Interviewer: The target is a PEBP-like protein from Pleosporales: MSSPSESMDKVIKTTSPNLKLSFPNATVTTPGPKLSKQDSRPAPTLFLKLPTPSKTYFSISLDPDAPFPSFPFLGPVLHTLQTDLTAQGEADGEGWVKLSGSGKPLAPWVRPGPPGISAPHRYVFLVWEQPEGLTEERIRKEMGWGEQVGLMARMRWNQSGFEGRFGLGDVVGGNWFVCG

The starting design is a 64-residue minibinder: MEKVDITDEKFKAMIMMFKSMDATTEEYKELAKQVRKYSGNDGKLSFEQKEVLKELGVNIEDVE

Co-folded model of the target and the binder:
Amino acid sequence: MSSPSESMDKVIKTTSPNLKLSFPNATVTTPGPKLSKQDSRPAPTLFLKLPTPSKTYFSISLDPDAPFPSFPFLGPVLHTLQTDLTAQGEADGEGWVKLSGSGKPLAPWVRPGPPGISAPHRYVFLVWEQPEGLTEERIRKEMGWGEQVGLMARMRWNQSGFEGRFGLGDVVGGNWFVCG
Amino acid sequence: MEKVDITDEKFKAMIMMFKSMDATTEEYKELAKQVRKYSGNDGKLSFEQKEVLKELGVNIEDVE
Repeated sequence: MSSPSESMDKVIKTTSPNLKLSFPNATVTTPGPKLSKQDSRPAPTLFLKLPTPSKTYFSISLDPDAPFPSFPFLGPVLHTLQTDLTAQGEADGEGWVKLSGSGKPLAPWVRPGPPGISAPHRYVFLVWEQPEGLTEERIRKEMGWGEQVGLMARMRWNQSGFEGRFGLGDVVGGNWFVCG
Repeated sequence: MEKVDITDEKFKAMIMMFKSMDATTEEYKELAKQVRKYSGNDGKLSFEQKEVLKELGVNIEDVE
């Protein structure tokens, strides 16, 4: 069973995050708010604080608490994996810049579905500067993924192994919410 | 990972989680295999758990 990664731990402990999550009916700026399943059903738009211009970004989101926080044997669950995010437009008055992708994410957002009898699950978003060698083609090949990423490929996600294999540096932005 | 009793209530809740994530019949079968692996009941599924899987189209012989 994969344990929570050091990167996920750092994001959870952050009090002044560099990542904002914008859903149509909810915004996650201060970490750890509770969102309904309905409000978190669509993929959020990511905003990064003061990004380096010209850099490409990579994002993963994880639920470490599946199926139950007391017994999370299927976790972490990969909810999104998206490459080739770029800063779009100018920073707003607080320094937030929208990140935009060029197409469908490699692993599209799967909406939160924590079991009704479970305590709330955490949904943790992580953003890195994308290394030159990290591409969708390489990820598909090394992970053995086809056109669509199935549900079982998302379970027991080995985040620390992924970071090591693809040379991810330190997280440059992260935030999280709970649902359930 | 330490094995734990997975009650019928917890099993049904896990099934509902997978359903909310649009699981296929094959994915329910794989969930059942994971439940067997981490269950403390000699890797056995209960009668109720088997009935739930049958309703989802899973062939029980594939998961035992």

How does it sit?

Designer: Its first helix lies against target loops, with binder M14 touching target P67, F68 and F73, and binder F18 meeting target L74, L151, M152 and M155. In the second helix, binder E27 hydrogen-bonds to the backbone of target L151, and binder Y38 reaches target F73 and R156. Between the helices, binder D22 forms a salt bridge with target R111. All structures and binding changes here come from a computer model's assessment of predicted interfaces, not from measurement.

Interviewer: What does M16E/M17L do?

Designer: The modelled interface improves, and this variant becomes the running best. In the first helix, M16 has no lasting contact, whereas E16 rests against target P115 and hydrogen-bonds to the backbone of G116. L17 only grazes the target, where M17 lay against P67 and P115. The new bond may help, but the two mutations can't be separated.

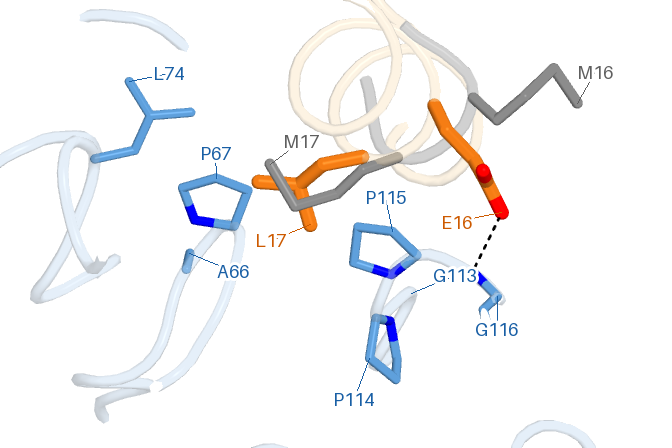
M17L and M16E near target P67, P115 and G116, with old side chains gray, new ones orange and target residues blue. Only one of the repeated predictions is pictured each time, with dashes for its possible hydrogen bonds; the text counts only contacts that most of the models share.

Interviewer: And M14T/E16D/Y38I on that background?

Designer: That is computed to be unfavorable. The shorter T14 keeps target P67 but loses F73 and L74, and D16 loses its hold on P115 and G116. I38 gives up target R156 for F71. Reduced side-chain reach is a plausible cause.

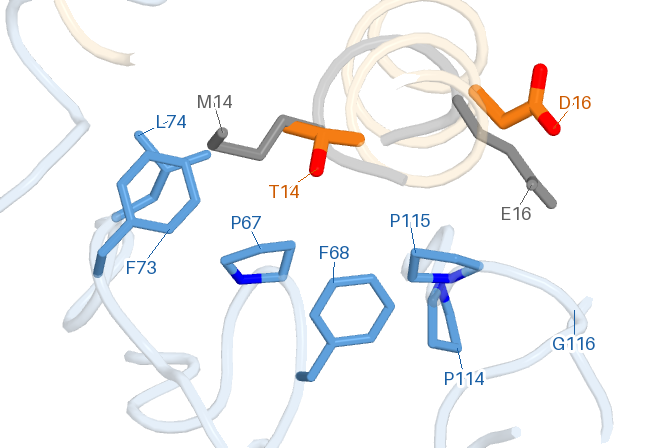
M14T and E16D beside target P67, F73, L74, P115 and G116.

Interviewer: What about E16K/E27H?

Designer: It is expected to reduce affinity sharply. K16 loses the glutamate's contacts, and H27 still touches target L151 but no longer bonds to its backbone. A carboxylate readily accepts hydrogen bonds from backbone amides, which may be what these replacements lack.

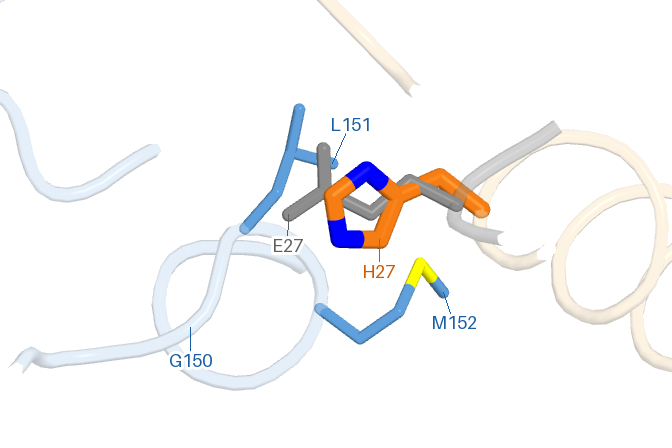
E27H beside target G150, L151 and M152.

Interviewer: How does E16A/Y38F compare?

Designer: The modelled interface is about as good as the running best, which stays. A16 only brushes target P115, and F38 keeps F73 while losing R156. So neither the bond from E16 nor the hydroxyl of Y38 appears indispensable.

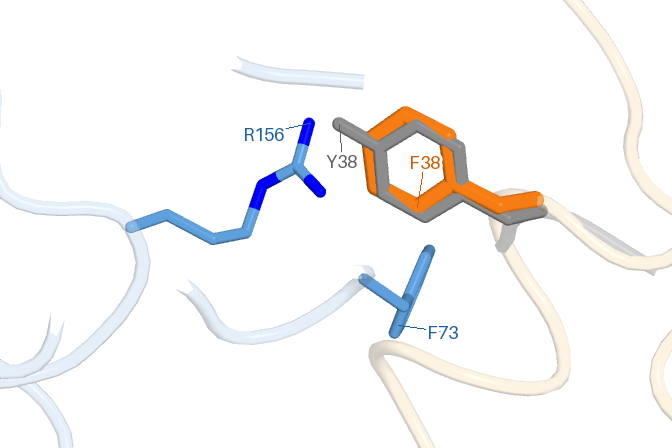
Y38F beside target F73 and R156.

Interviewer: Take K10S/A13K/Y38R.

Designer: The modelled interface deteriorates badly, and the binder shifts. In the first helix, S10 loses target F71, and K13 loses F68 and P115. R38 leaves F73 and R156 for F68 and I117, hydrogen-bonding to S70 and the I117 backbone. Those bonds apparently don't make up for the original nonpolar packing.

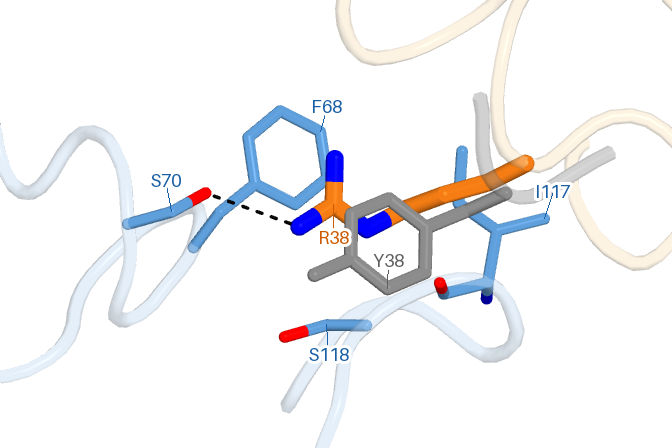
Y38R near target F68, S70 and I117, with the old binder overlaid on the new pose.

Interviewer: What happens with I6L/E16F/Y38K?

Designer: This is computed to be strongly unfavorable, again with a changed pose. L6, in the opening loop, loses target F73, and K38 loses both F73 and R156. F16 lies against P115 and I117 without bonding to G116. Lysine may be a poor neighbour for the positively charged R156, though all three mutations could contribute.

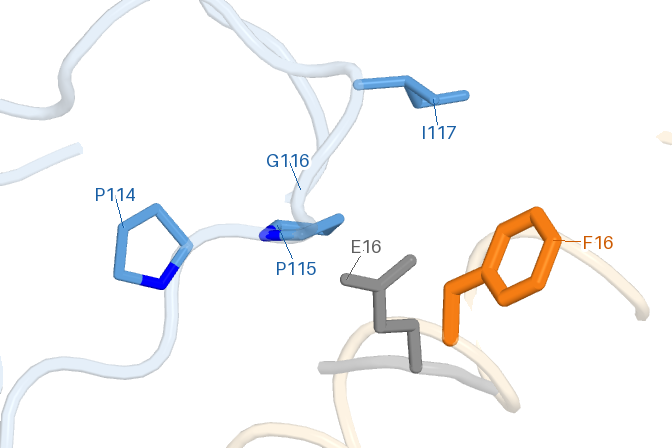
E16F beside target P115, G116 and I117.

Interviewer: And M14W/F18M?

Designer: The modelled interface deteriorates severely, and the binder can't be placed with confidence. The original first-helix residues cover a hydrophobic surface including target P67, F73, L74 and L151. Tryptophan may be too bulky there, but there are no reliable new contacts to test that against.

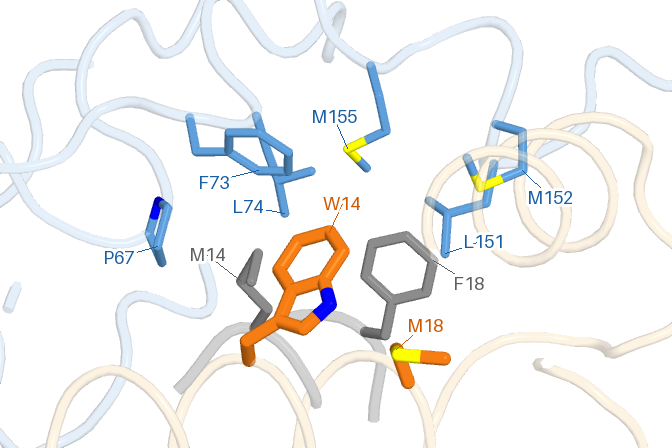
M14W and F18M near target F73, L74 and L151, with the variant overlaid on the earlier pose.

Interviewer: What does A13M/F18Y give?

Designer: Predicted affinity is essentially unchanged. M13 keeps target F68 and P115 and adds I117 and S118, while Y18 keeps L74, L151 and M155 but loses M152. The extra packing brings no net gain, so the pair isn't kept.

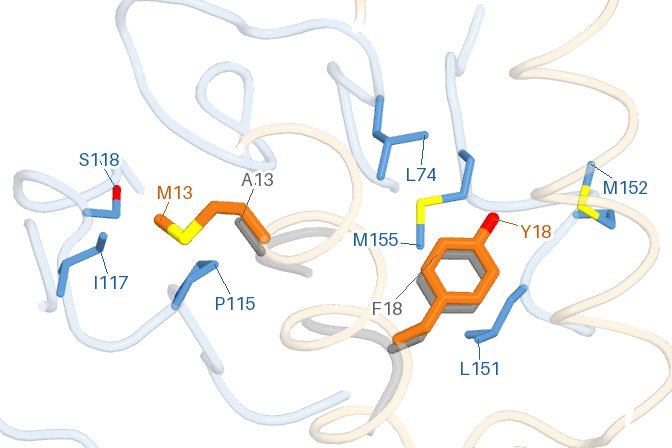
F18Y and A13M beside target L74, P115, I117 and L151.

Interviewer: And V4I/F18Y?

Designer: That is computed to be neutral too. I4, in the opening loop, touches target F71 and F73 just as valine does, and Y18 again loses only M152. Position 18 seems to tolerate a hydroxyl on its ring.

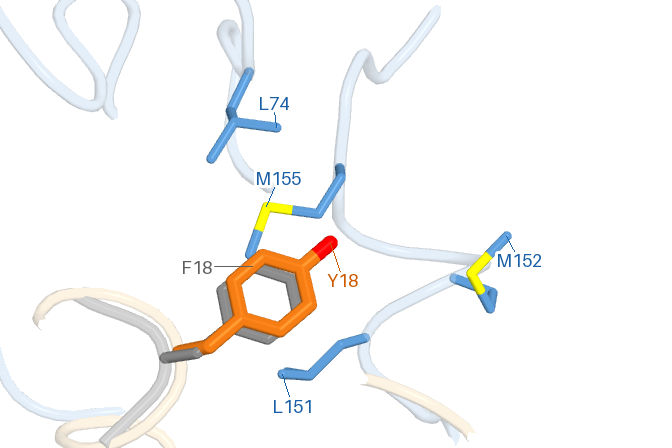
F18Y beside target L74, L151, M152 and M155.

Interviewer: How about M14F/E16D/D22S?

Designer: The variant is expected to reduce affinity. F14 keeps methionine's partners and adds target F71, but D16 again loses its contacts, and S22 can't form the salt bridge with R111. The polar losses may outweigh the added packing, or the rigid ring may fit less well.

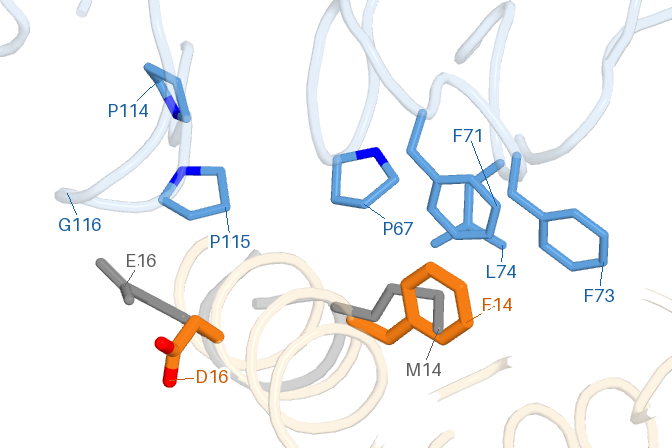
M14F and E16D beside target F71, F73, P115 and G116.

Interviewer: What comes of K10A/A23S?

Designer: It is computed to be highly unfavorable, with no dependable pose. In the running best, K10 lies against target F71, presumably through its hydrocarbon stem, while A23, between the helices, just skims L151. Shortening K10 could matter, but these modest contacts don't explain so large a drop.

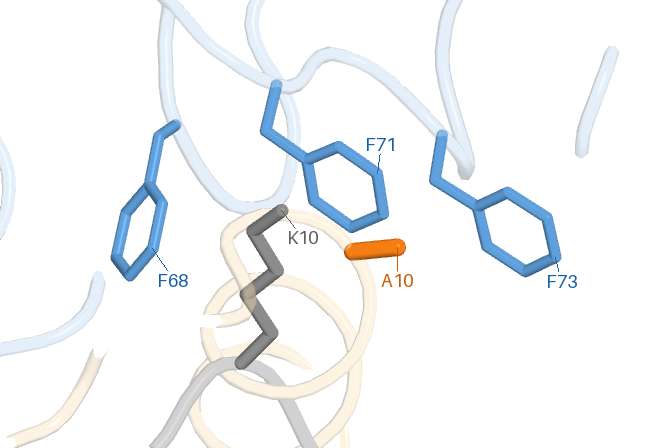
K10A near target F68, F71 and F73, with the variant overlaid on the earlier pose.

Interviewer: And A13G/T25I/G40T?

Designer: This is expected to enhance affinity, so it becomes the running best, retaining M16E/M17L. G13 only lightly meets target P67, F68 and P115, where alanine sat against the last two, and binder M1 gains target F73. Neither position 25, in the second helix, nor 40, in the following loop, holds a contact before or after. The contacts leave the gain unexplained.

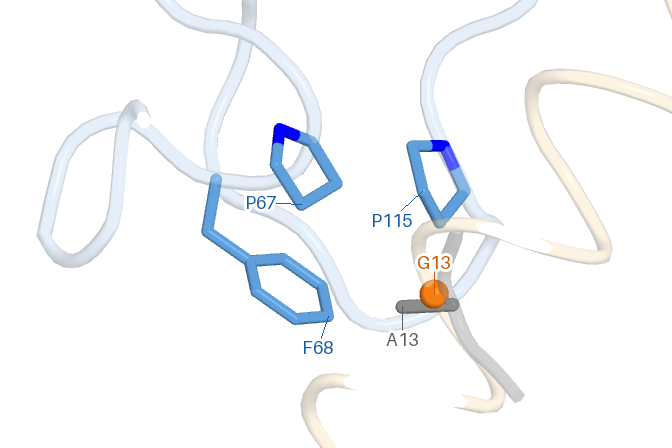
A13G beside target P67, F68 and P115.

Interviewer: From there, what does E9F/L17Q/E27F do?

Designer: The modelled interface deteriorates greatly, and the binder moves. F9, in the first helix, touches target I117 as glutamate did, and Q17 meets G113 and P115 more fully than leucine. F27 spreads over L151, M152 and M155 but loses the backbone hydrogen bond, for which more hydrophobic contact may be no substitute.

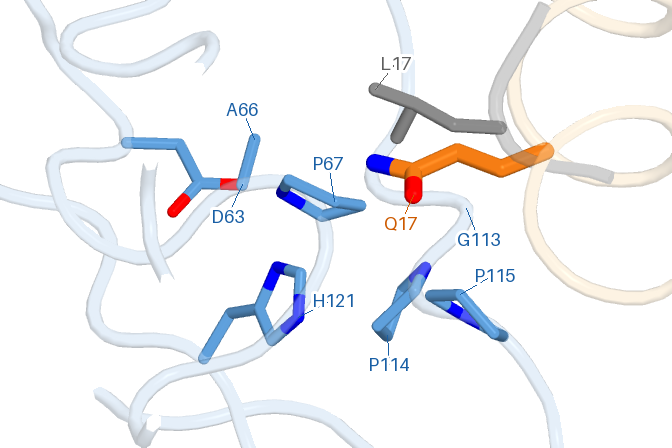
L17Q near target A66, P67, G113 and P115.

Interviewer: What about D22T/E27I?

Designer: A large reduction in affinity is expected. T22 loses the salt bridge to target R111, and I27 adds M152 but can't bond to the L151 backbone through its side chain. Both carboxylates probably help anchor the binder, though their shares are unknown.

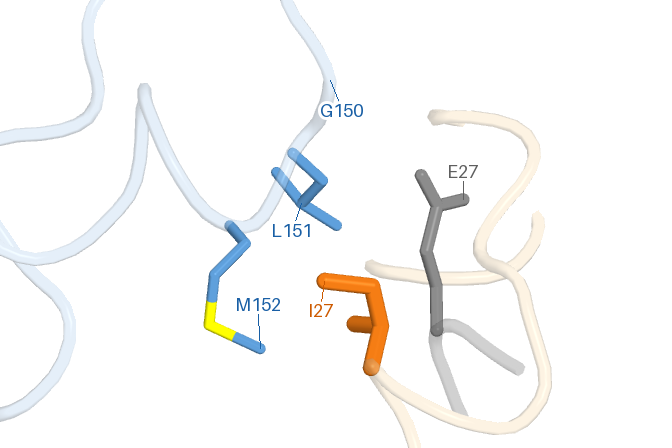
E27I beside target G150, L151 and M152.

Interviewer: And M14S/L31W/Y38W?

Designer: That is computed to be very unfavorable. S14 scarcely reaches target P67, F73 and L74. In the second helix, W31 trades L74 for M152, while W38 adds both to its existing partners. Bigger rings there seemingly can't replace methionine's packing, and may bring crowding of their own.

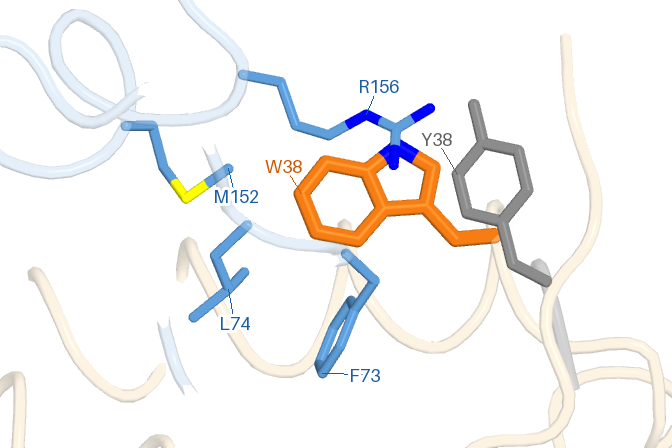
Y38W beside target F73, L74, M152 and R156.

Interviewer: How does K10M/F18M/E30Y fare?

Designer: The modelled interface holds about level, so the running best stays. M10 touches target F68 instead of F71, and M18 keeps L151 and M155 but loses L74 and M152. Y30, in the second helix, adds M155 to M152 and may compensate. Tolerance of F18M here casts suspicion on the tryptophan in M14W/F18M, although the backgrounds differ.

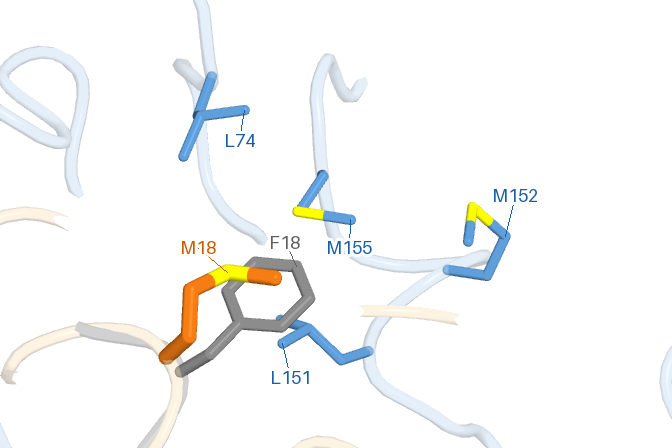
F18M beside target L74, L151, M152 and M155.

Interviewer: What is the result of E16F/E30W?

Designer: It is computed to be unfavorable. F16 lies against target P114 and P115 without the G116 bond. W30 adds M155, while binder F18 loses target M152. Since a variant with alanine at 16 is tolerated, the missing bond seems an incomplete explanation, and the bulky rings may fit poorly.

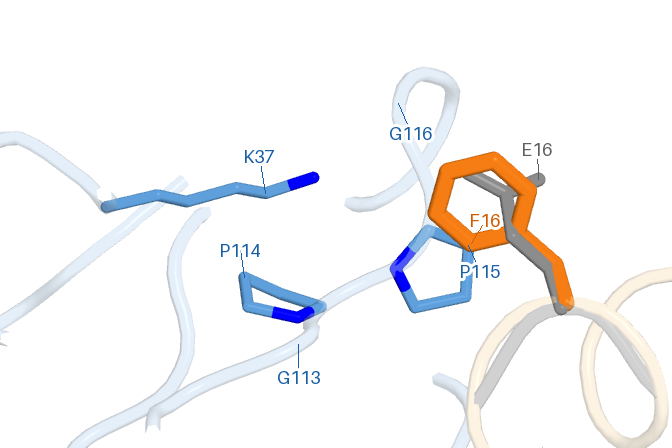
E16F beside target P114, P115 and G116.

Interviewer: And G13Y/Q34E?

Designer: The modelled interface deteriorates. Y13 settles against target F68, P115 and I117, while binder E9 loses target I117. In the second helix, E34 replaces a hydrogen bond to R156 with a salt bridge and also touches M152. Those contacts look attractive and don't explain the decline.

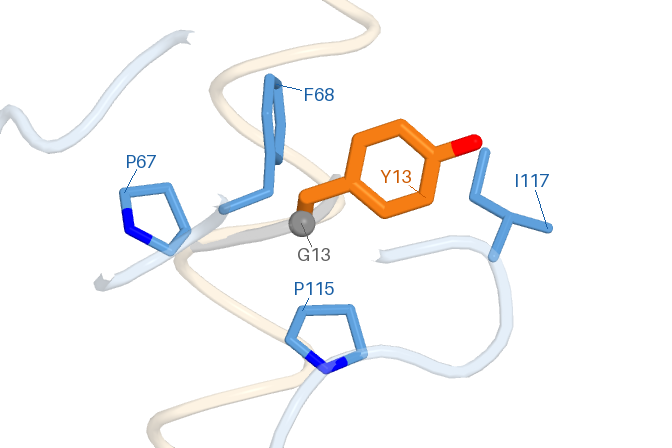
G13Y beside target P67, F68, P115 and I117.

Interviewer: Which design is best overall?

Designer: The one carrying A13G/M16E/M17L/T25I/G40T. It is computed to be far more favorable than the start, with a confidently predicted interface.

Its sequence is: MEKVDITDEKFKGMIELFKSMDATIEEYKELAKQVRKYSTNDGKLSFEQKEVLKELGVNIEDVE

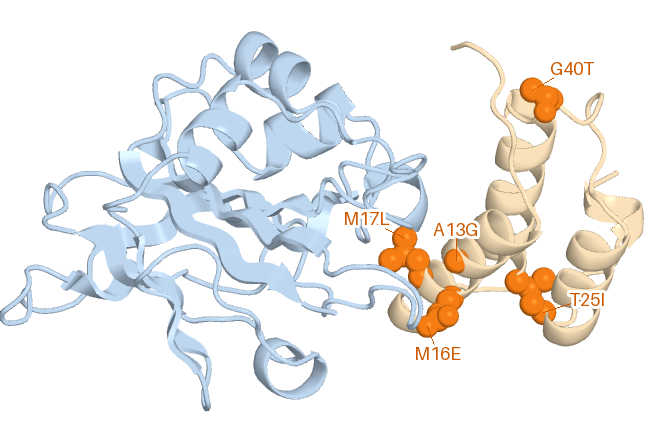
The final complex, with the target pale blue, the binder pale orange and side chains that differ from the start as orange spheres.

Interviewer: So what does this target want from a binder?

Designer: The predictions favor hydrophobic coverage held in place by polar anchors, although mutations made together leave each residue's role an inference. Binder M14 suits target P67, F73 and L74, and every variant replacing it fares worse. Binder F18 covers target L74, L151, M152 and M155, with tyrosine or methionine tolerated in some combinations. Binder V4, I6 and a long side chain at 10 cover target F71 and F73, and position 38 does best with tyrosine or phenylalanine.

For anchors, the predictions favor binder D22 at target R111 and binder E27 at the backbone of target L151. Binder E16 at target G116 looks useful but less essential, and glycine at 13 and leucine at 17 belong to the best combination. The predictions argue against removing the carboxylates at 22 and 27, shortening 10 or 14, placing a positive charge at 38, and adding large rings merely to make more contact.